# Reshaping a nanobody's interface with the AFAP1L1 PH domain

The target is the pleckstrin homology (PH) domain of human actin filament-associated protein 1-like 1, and the binder is a nanobody. Every structure and outcome here is a computed prediction, with no experimental measurement behind it.

Target sequence: EVPCCGYLNVLVNQGWKERWCRLKCNTLYFHKDHMDLRTHVNAIALQGCEVAPGFGPRHPFAFRILRNRQEVAILEASCSEDMGRWLGLLLVEMG

Starting nanobody: EVQLVESGGGVVQPGGSLRLSCAASGFTISDFVMYWYRQAAGIERELIASISPDGTTKYVDSVKGRFTISRDNSENTMYLQMNSLRAEDTGLYYCARPIGAIYLDDFSDNPEYSYWGQGTLVTVSS

A model of the two together, with the target as the first chain:
Amino acid sequence: EVPCCGYLNVLVNQGWKERWCRLKCNTLYFHKDHMDLRTHVNAIALQGCEVAPGFGPRHPFAFRILRNRQEVAILEASCSEDMGRWLGLLLVEMG
Amino acid sequence: EVQLVESGGGVVQPGGSLRLSCAASGFTISDFVMYWYRQAAGIERELIASISPDGTTKYVDSVKGRFTISRDNSENTMYLQMNSLRAEDTGLYYCARPIGAIYLDDFSDNPEYSYWGQGTLVTVSS
């Protein structure tokens, strides 16, 4: 199993915050940076989740992870190619 | 669709107790970090307590040992048990849910991306 990882901007209650995101074992982990992988600041179990592109016109590379029709994460990639990579990886991991 | 309704506020003497409720609809309360804020007259809203999906709780120093946040997942309701109340606890108390399940790992002043209730008034006076 090869984990997918990379920086994403993550919408939190104060606004957008950069996190090192790592996809492993049907879970998306959020770390402060790529140097501190032994601890994480948040994690989302992907069981029962869906992924959808879009959030608003000011964030063209944003996408959402949903569970029970609620956005549990709102993420922003650096470009359209990075967004496509993440969407594809998430879809494969979710099955 | 997301709605938060606070209740349980009232007038109480110093040293007294109150239990506030935050009834949630449109989402499952245990999927999100939930917050209590308060606002005294002329002051910005203050984050005072949080409860995470895994049950972890955090408190601002001024309420530690006096306030307890909890939730009842079967009722989709969060609570704030307030004991040993003081005059400086007077204010409007709000519950809040962040827009997503990702949150800051430390207490923040004023979040931009949250759902709020209308608030319930707590008055502590002799």
């Amino acid at each position: 199993e090869v984990p997918c990882c990379g920086y994403l901007n993550v919408l939190v209650n104060q606004g957008w915050k950069e996190r090192w995101c790592r996809l492993k074992c049907n879970t998306l982990y959020f770390h402060k940076d790529h140097m501190d992988l032994r601890t994480h600041v948040n994690a989302i179990a992907l069981q029962g989740c869906e992924v959808a592109p879009g959030f608003g016109p000011r964030h063209p590379f944003a996408f959402r992870i949903l569970r029970n029709r609620q956005e549990v994460a709102i993420l922003e990639a650096s470009c359209s190619e990075d967004m496509g990579r993440w969407l594809g990886l998430l879809l494969v991991e979710m099955g | 669709e997301v709605q938060l309704v606070e209740s349980g506020g009232g007038v109480v003497q110093p040293g007294g107790s109150l239990r506030l409720s935050c009834a949630a609809s449109g989402f499952t309360i245990s999927d999100f970090v939930m917050y209590w804020y308060r606002q005294a007259a002329g002051i910005e809203r203050e984050l005072i307590a949080s409860i995470s999906p895994d049950g972890t709780t955090k408190y601002v120093d001024s309420v530690k040992g006096r306030f307890t946040i909890s939730r009842d997942n079967s009722e989709n309701t969060m609570y704030l048990q307030m004991n040993s109340l003081r005059a400086e606890d007077t204010g409007l108390y709000y519950c809040a849910r962040p827009i997503g399940a990702i949150y800051l790992d430390d207490f923040s002043d004023n979040p931009e991306y949250s759902y709020w209730g209308q608030g319930t008034l707590v008055t502590v006076s002799s």

Numbering runs sequentially along each chain rather than following an antibody scheme.

The target site is mostly beta strand. Val10, Val12, Phe30, Ile44 and Ala73 form one hydrophobic patch, and Leu11, Phe55 and Ile74 form another. The strand from Gln70 to Ile74 and the loop carrying Asn13 and Gln14 offer hydrogen bonds.

The starting nanobody reaches both patches with its CDR3 loop, while CDR1 meets target Gln70. It is our first lead, and each mutant is built from and compared with the current lead, the best design so far.

## What do Phe32Gly, Ile99Leu and Ser108Arg do?

Result: A large predicted loss. In the lead, Ile99 rests on target Leu11, Phe55 and Ile74, Ser108 meets target Gln14, and Phe32 grazes the target's Gln70 strand. The model cannot place the mutant reliably, so its contacts are unknown. Removing a ring, moving a branch and adding a long charged side chain could each contribute.

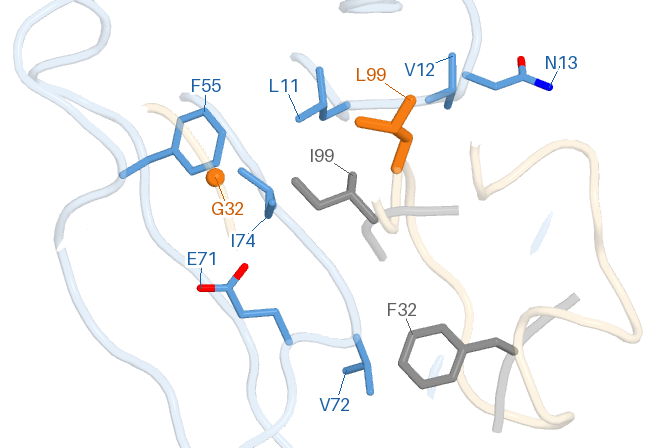
Ile99Leu and Phe32Gly near target Leu11, Phe55 and Ile74, with old side chains gray, new ones orange and target residues blue. Dashes in these pictures mark polar contacts in a single prediction; the discussion ignores those that don't recur across predictions.

## How do Gly100Arg and Glu112Leu fare?

Result: Computed binding goes down sharply. The lead's Gly100 lies lightly against target Glu71 and Val72, and its Glu112 makes a backbone hydrogen bond with target Asn13. No dependable pose emerges for the mutant. Arginine may be too large so close to the strand, although the glutamate replacement could also matter.

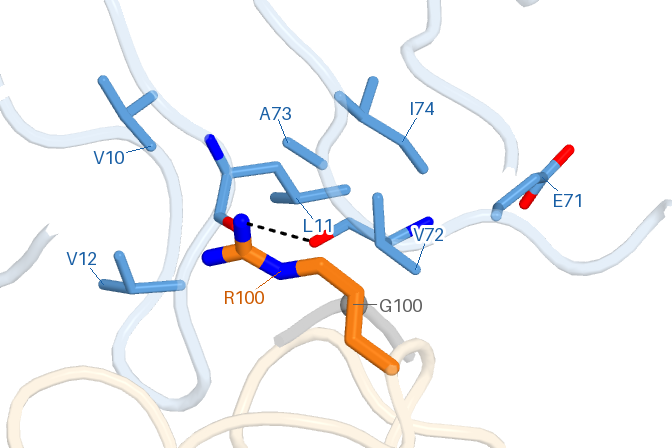
Gly100Arg beside target Glu71, Val72, Ala73 and Ile74.

## What happens with Ile99Val, Ile102Arg and Asp105Tyr?

Result: The trio is predicted to be severely damaging. The lead's Ile102 sits in the target's Phe30 patch, and Asp105 forms a salt bridge with target Lys32. The new arrangement is uncertain, but keeping the old one would put a charge among hydrophobic residues, remove the salt bridge and shorten binder residue 99 over the other patch.

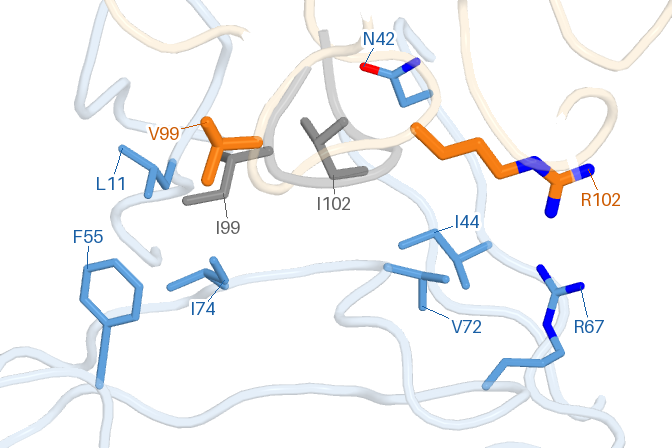
Ile102Arg and Ile99Val, laid onto the earlier design's pose, with target Leu11, Ile44, Phe55 and Ile74.

## Where do Leu104Phe, Pro111Thr and Tyr113Val take binding?

Result: This mutant is far less likely to bind, by the model. In the lead, Leu104 contacts target Val12, Gln14 and Lys17, Tyr113 covers target Leu11, Asn13 and Gly15, and Pro111 skims target Asn13. With no trustworthy pose to inspect, possible causes include losing the tyrosine's broad surface or the proline's stiffness.

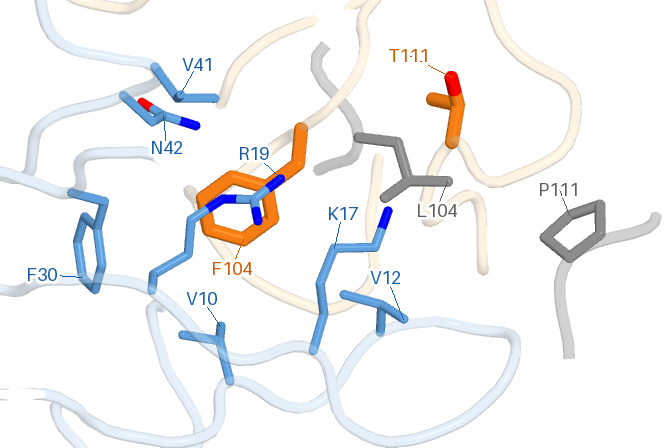
Leu104Phe and Pro111Thr with target Val10, Val12, Lys17 and Phe30.

## What comes of Gly100Asn, Ala101Leu and Ile102Tyr?

Result: They are expected to hurt. The lead's Ala101 pairs its backbone with target Val72, right before Ile102 enters the Phe30 patch. All three replacements add bulk, which might crowd this closely fitted stretch, though the model gives no reliable complex to confirm it.

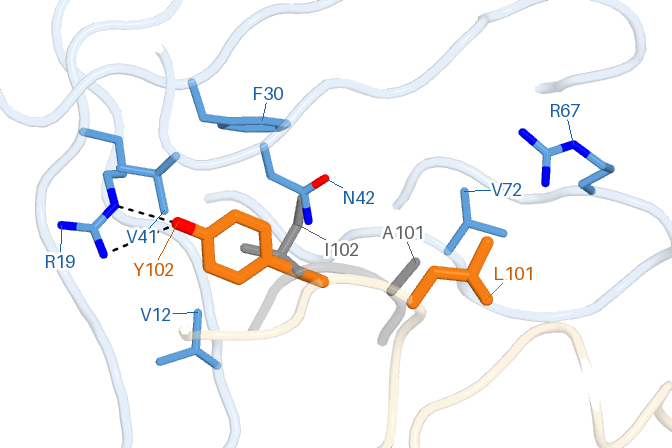
Ile102Tyr and Ala101Leu near target Phe30, Asn42 and Val72.

## How does binding respond to Tyr35Thr and Leu104Tyr?

Result: Computed binding falls. The lead's Tyr35 only brushes target Asn13, while Leu104 leans on target Val12, Gln14 and Lys17. The mutant loses one aromatic ring and gains another with a polar tip. Its placement is unresolved, so contacts cannot say which matters.

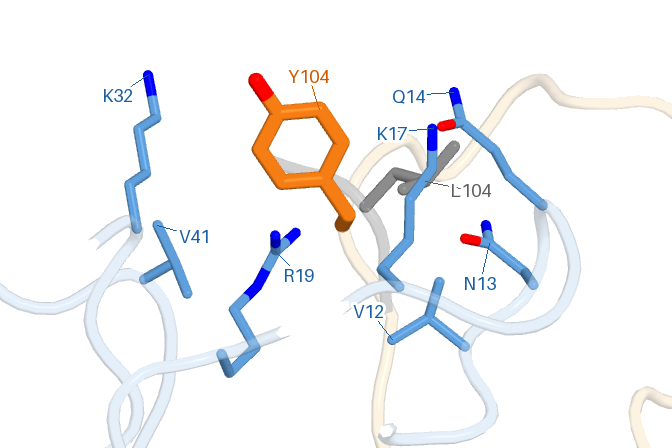
Leu104Tyr among target Val12, Gln14, Lys17 and Arg19.

## What about Phe32Lys, Tyr103Thr and Ser114Thr?

Result: A predicted loss. In the lead, Tyr103 lies against target Asn42, Phe32 grazes the target's Gln70 strand, and Ser114 just reaches target Asn13. The mutant has no convincing pose. Removing two rings may cost packing or support for the loops.

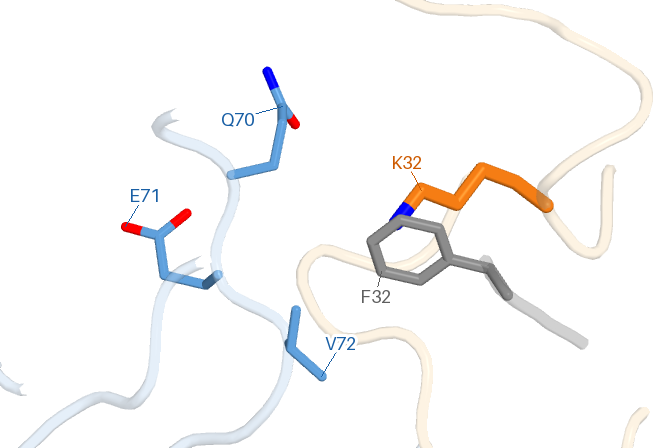
Phe32Lys beside target Gln70, Glu71 and Val72.

## What is the effect of Ile99Val and Tyr103Phe?

Result: The pair is predicted to be damaging. Valine trims one carbon from the side chain on the target's Leu11 patch, and phenylalanine removes the hydroxyl from the ring at target Asn42. Even these conservative replacements leave the model unsure of the complex, suggesting that at least one position is sensitive to fine detail.

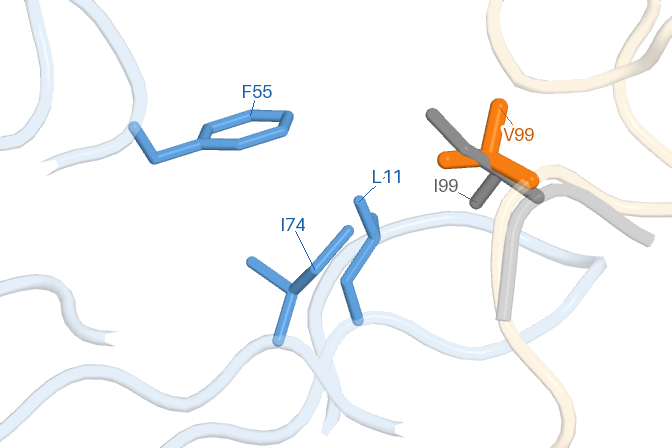
Ile99Val facing target Leu11, Phe55 and Ile74.

## How do Ile102Leu, Leu104Phe and Asp109Ser fare?

Result: Computed binding goes up, and all three carry forward into the new lead. Leu102 keeps target Phe30, Asn42, Ile44 and Ala73, releases Val10 and Val12, and adds a backbone hydrogen bond with target Val72. Phe104 covers both released valines along with target Lys17, Arg19, Phe30, Val41 and Asn42. Ser109, like the aspartate, stays peripheral.

The backbones of binder Ala101 and Tyr103 gain bonds to target Glu71 and Asn42, respectively, while two backbone bonds to target Asn13 and Ile99's contact with target Leu11 disappear. Leucine and phenylalanine plausibly share the hydrophobic patch well. Leu104Phe also appears in an earlier losing mutant, so its companions seem to matter.

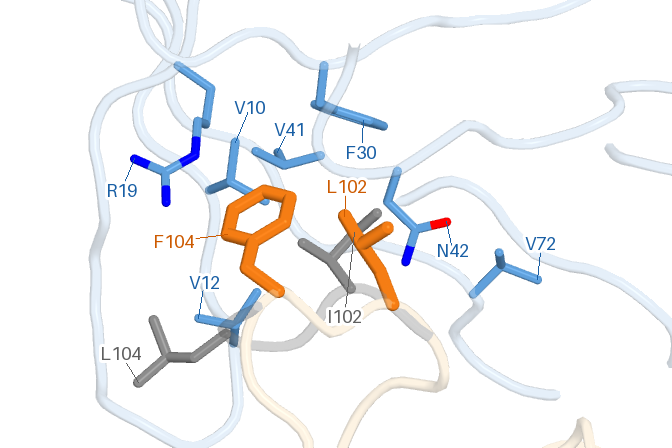
Ile102Leu and Leu104Phe with target Val10, Val12, Phe30, Asn42 and Val72.

## What do Tyr35Asn, Tyr103Trp and Asn110Thr do?

Result: They are expected to hurt badly. Asn35 preserves the current lead's hydrogen bond to target Asn13, but Trp103 loses the backbone bond to target Asn42, and Thr110 loosens contact with target Gln14. The nanobody shifts, also dropping bonds to target Gln70 and Glu71. The cost may therefore be spread across the interface.

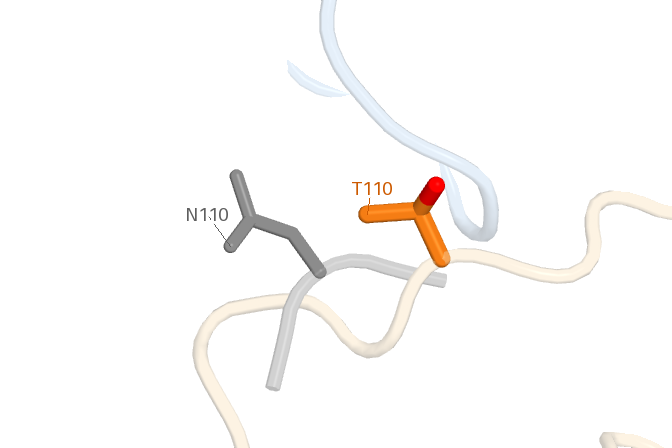
Asn110Thr, with the old binder laid onto the new pose and no target residue close enough to draw.

## What happens with Tyr35Leu, Ser108Tyr and Ser109Asn?

Result: A steep predicted loss. The current lead's Tyr35 and the backbone of Ser108 both hydrogen-bond to target Asn13, with Ser109 nearby. The mutant cannot be positioned with confidence. Leucine's side chain cannot hydrogen-bond, and tyrosine at 108 may be too bulky beside this polar target loop.

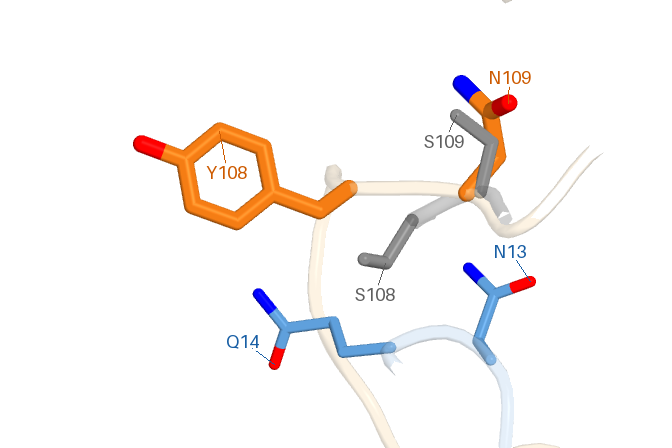
Ser108Tyr and Ser109Asn near target Asn13 and Gln14.

## Where do Leu102Ile, Ser108Ala and Asn110Ser take binding?

Result: The mutant is less likely to bind, by the model. Ile102 retains leucine's contacts and adds target Val10, Ala108 keeps serine's contacts, and Ser110 gains a backbone bond with target Asn13. These contacts do not explain the decline. One clue lies elsewhere: binder Ala101 loses its backbone bond with target Glu71.

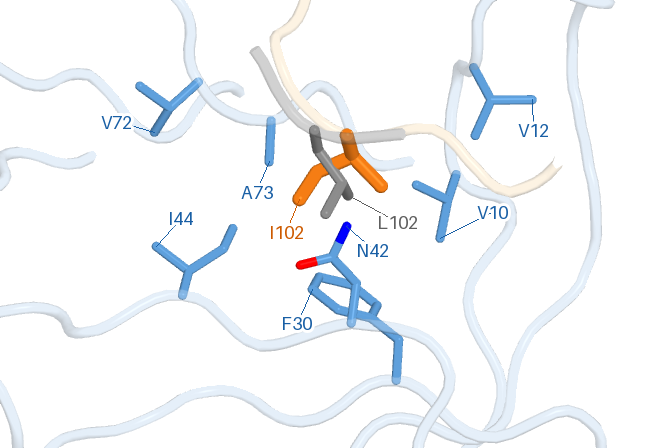
Leu102Ile among target Val10, Phe30, Ile44 and Ala73.

## What comes of Ala101Tyr, Leu102Met and Tyr113Ile?

Result: Computed binding drops a long way. In the current lead, Ala101 and Leu102 pair with the target backbone at Glu71 and Val72, and Tyr113 rests on target Leu11. No reliable pose remains. A large ring at 101 could disturb the pairing, while the other replacements alter the shapes offered to both hydrophobic patches.

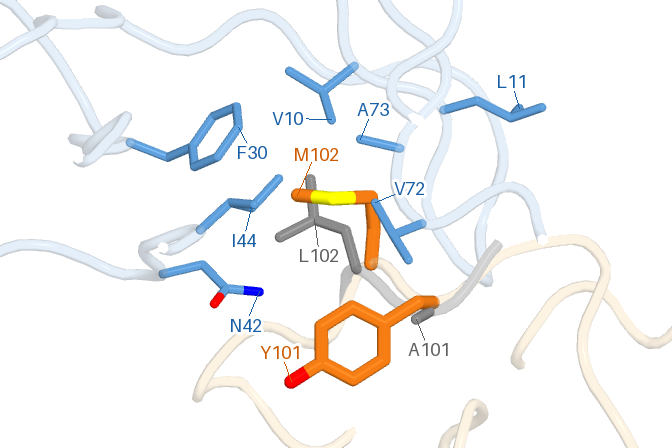
Leu102Met and Ala101Tyr with target Phe30, Ile44, Val72 and Ala73.

## How does binding respond to Tyr35Leu, Gly100Met and Asp106Ser?

Result: The combination is predicted to be strongly damaging. Met100 reaches target Leu11, Val12, Glu71 and Val72, where glycine makes little contact. However, Leu35 gives up the hydrogen bond to target Asn13, and Ser106 has no lasting contact. Binder Phe27 and Phe104 also let go of target Gln70 and Arg19, respectively. The added packing apparently does not offset these losses.

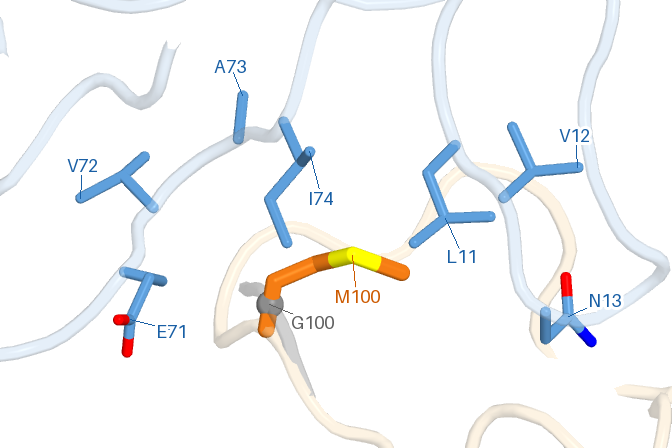
Gly100Met beside target Leu11, Val12, Glu71 and Val72.

## What is the effect of Ala101Gly, Ser109Leu and Asn110Ser?

Result: A predicted loss. Binder residues 101 and 102 lose their backbone bonds to the target strand, and Phe104 slips off target Val10 and Phe30. Ser110 gains a backbone bond with target Asn13, while Leu109 remains marginal. Glycine's flexibility may loosen the strand pairing, although that replacement is not tested alone.

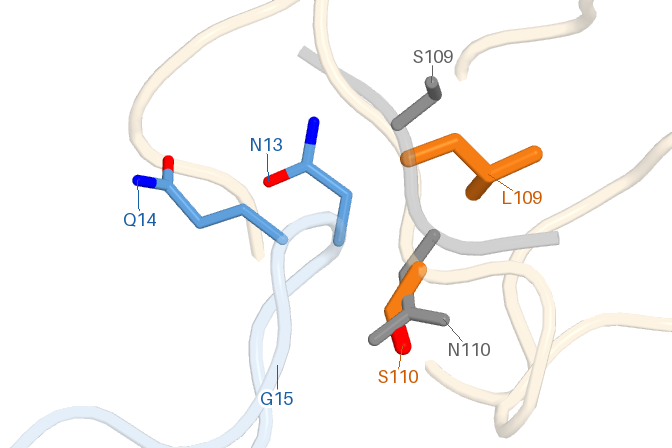
Asn110Ser and Ser109Leu near target Asn13, Gln14 and Gly15.

## What about Ile99His, Asn110Tyr and Tyr113Trp?

Result: By the model, binding becomes much less likely. The current lead's Ile99, Asn110 and Tyr113 contact target Ile74, Gln14 and Leu11, respectively. The mutant's contacts are too uncertain to describe. Polar histidine may suit the hydrophobic patch poorly, and the larger side chains at 110 and 113 could compete for room.

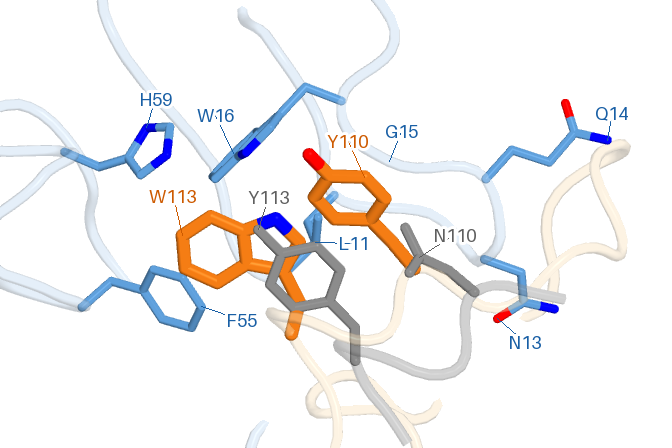
Asn110Tyr and Tyr113Trp with target Leu11, Asn13, Gln14 and Phe55.

## What do Gly100Thr and Ser108Gly do?

Result: A large predicted gain, making this mutant the current lead. Where glycine only skims the strand, Thr100 nestles against target Glu71, Val72, Ala73 and Ile74. Gly108 loses the backbone bond to target Asn13 and most contact with Gln14. Binder Asn110 also releases target Gln14, while Pro98 settles on target Asn13.

Threonine is compact and beta-branched, a shape that favors extended backbones. That could explain why it fits here when mutants carrying arginine, asparagine or methionine fare poorly, but its effect is not separated from that of Ser108Gly.

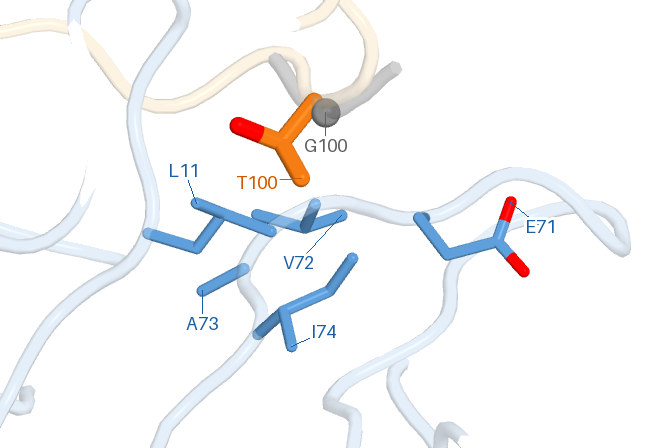
Gly100Thr against target Glu71, Val72, Ala73 and Ile74.

## How do Pro98Leu, Tyr103Arg and Ser109Tyr fare?

Result: They are expected to hurt greatly. In the current lead, Pro98 touches target Asn13, the Tyr103 backbone bonds to target Asn42, and Ser109 grazes target Gln14. The model finds no secure placement for the mutant. Losing proline's constraint or the ring at 103 might change the shape of CDR3.

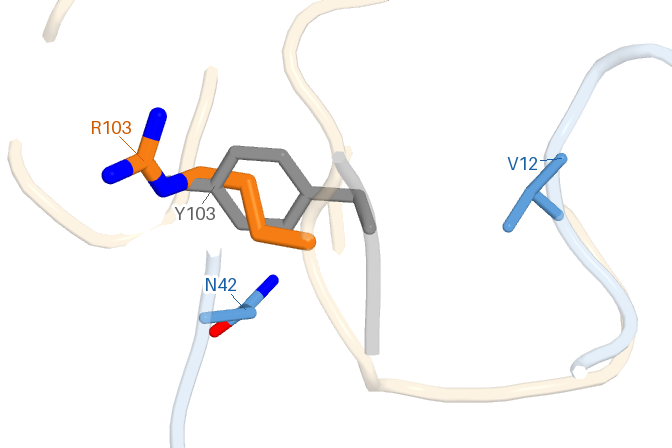
Tyr103Arg near target Val12 and Asn42.

## What happens with Gly26Thr, Gly108Ser and Tyr113Trp?

Result: The trio is predicted to be advantageous, and all three are kept. Thr26 preserves the backbone bond to target Gln70, and binder Phe32 now leans on that residue too. Restored Ser108 both touches and hydrogen-bonds to target Gln14. Trp113 keeps target Leu11, trading tyrosine's Gly15 contact and Asn13 backbone bond for packing against target Asn13 and Phe55.

The wider ring plausibly covers this patch better. Still, Tyr113Trp also occurs in a heavily losing mutant, so it cannot take the credit alone.

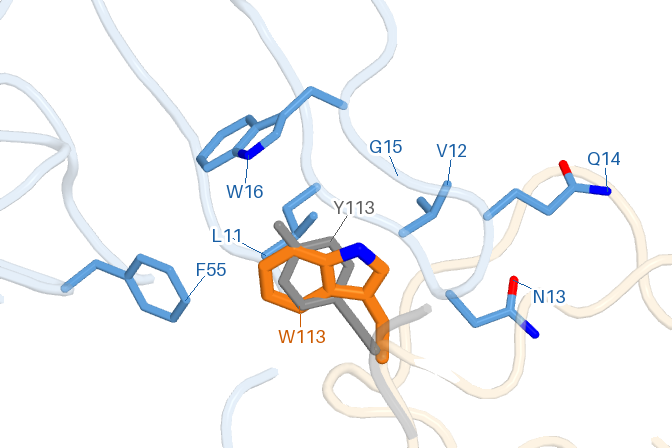
Tyr113Trp among target Leu11, Asn13, Gly15 and Phe55.

## The best design and what this target wants

That last mutant is the best overall, and is predicted to be far more likely to bind than the start. It carries Gly26Thr, Gly100Thr, Ile102Leu, Leu104Phe, Asp109Ser and Tyr113Trp.

Final nanobody: EVQLVESGGGVVQPGGSLRLSCAASTFTISDFVMYWYRQAAGIERELIASISPDGTTKYVDSVKGRFTISRDNSENTMYLQMNSLRAEDTGLYYCARPITALYFDDFSSNPEWSYWGQGTLVTVSS

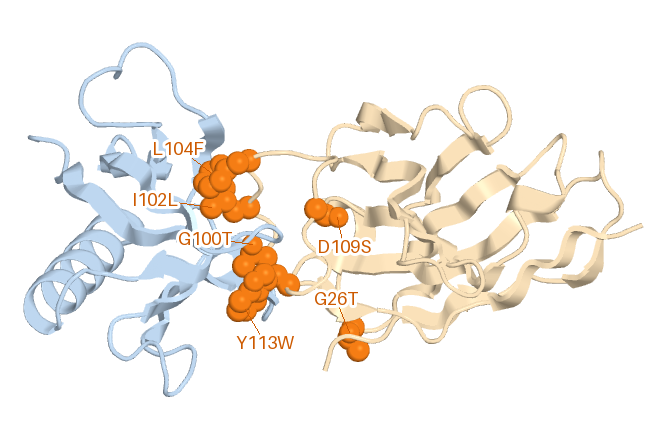
The whole final complex, with the target pale blue, the binder pale orange and side chains that differ from the start as orange spheres.

The predictions favor a CDR3 that pairs its backbone with target Glu71 and Val72 while covering both hydrophobic patches. On the binder, that means compact threonine at 100 and small alanine at 101 along the strand, with leucine at 102 and phenylalanine at 104 sharing the target's Phe30 patch. Tyrosine stays between them, its backbone bonded to target Asn42. Isoleucine at 99 and a broad aromatic ring at 113 suit the target's Leu11 patch.

At the edges, the model favors small polar side chains, Ser108 and Asn110, beside target Gln14, while binder Thr26, Phe27, Phe32 and Arg97 gather around target Gln70.

The predictions argue against charged or polar side chains in the hydrophobic patches, long side chains at binder position 100, glycine or bulk at 101, and loss of the ring at 113. Because every mutant combines replacements, these preferences are inferences, best supported for the residues taken together.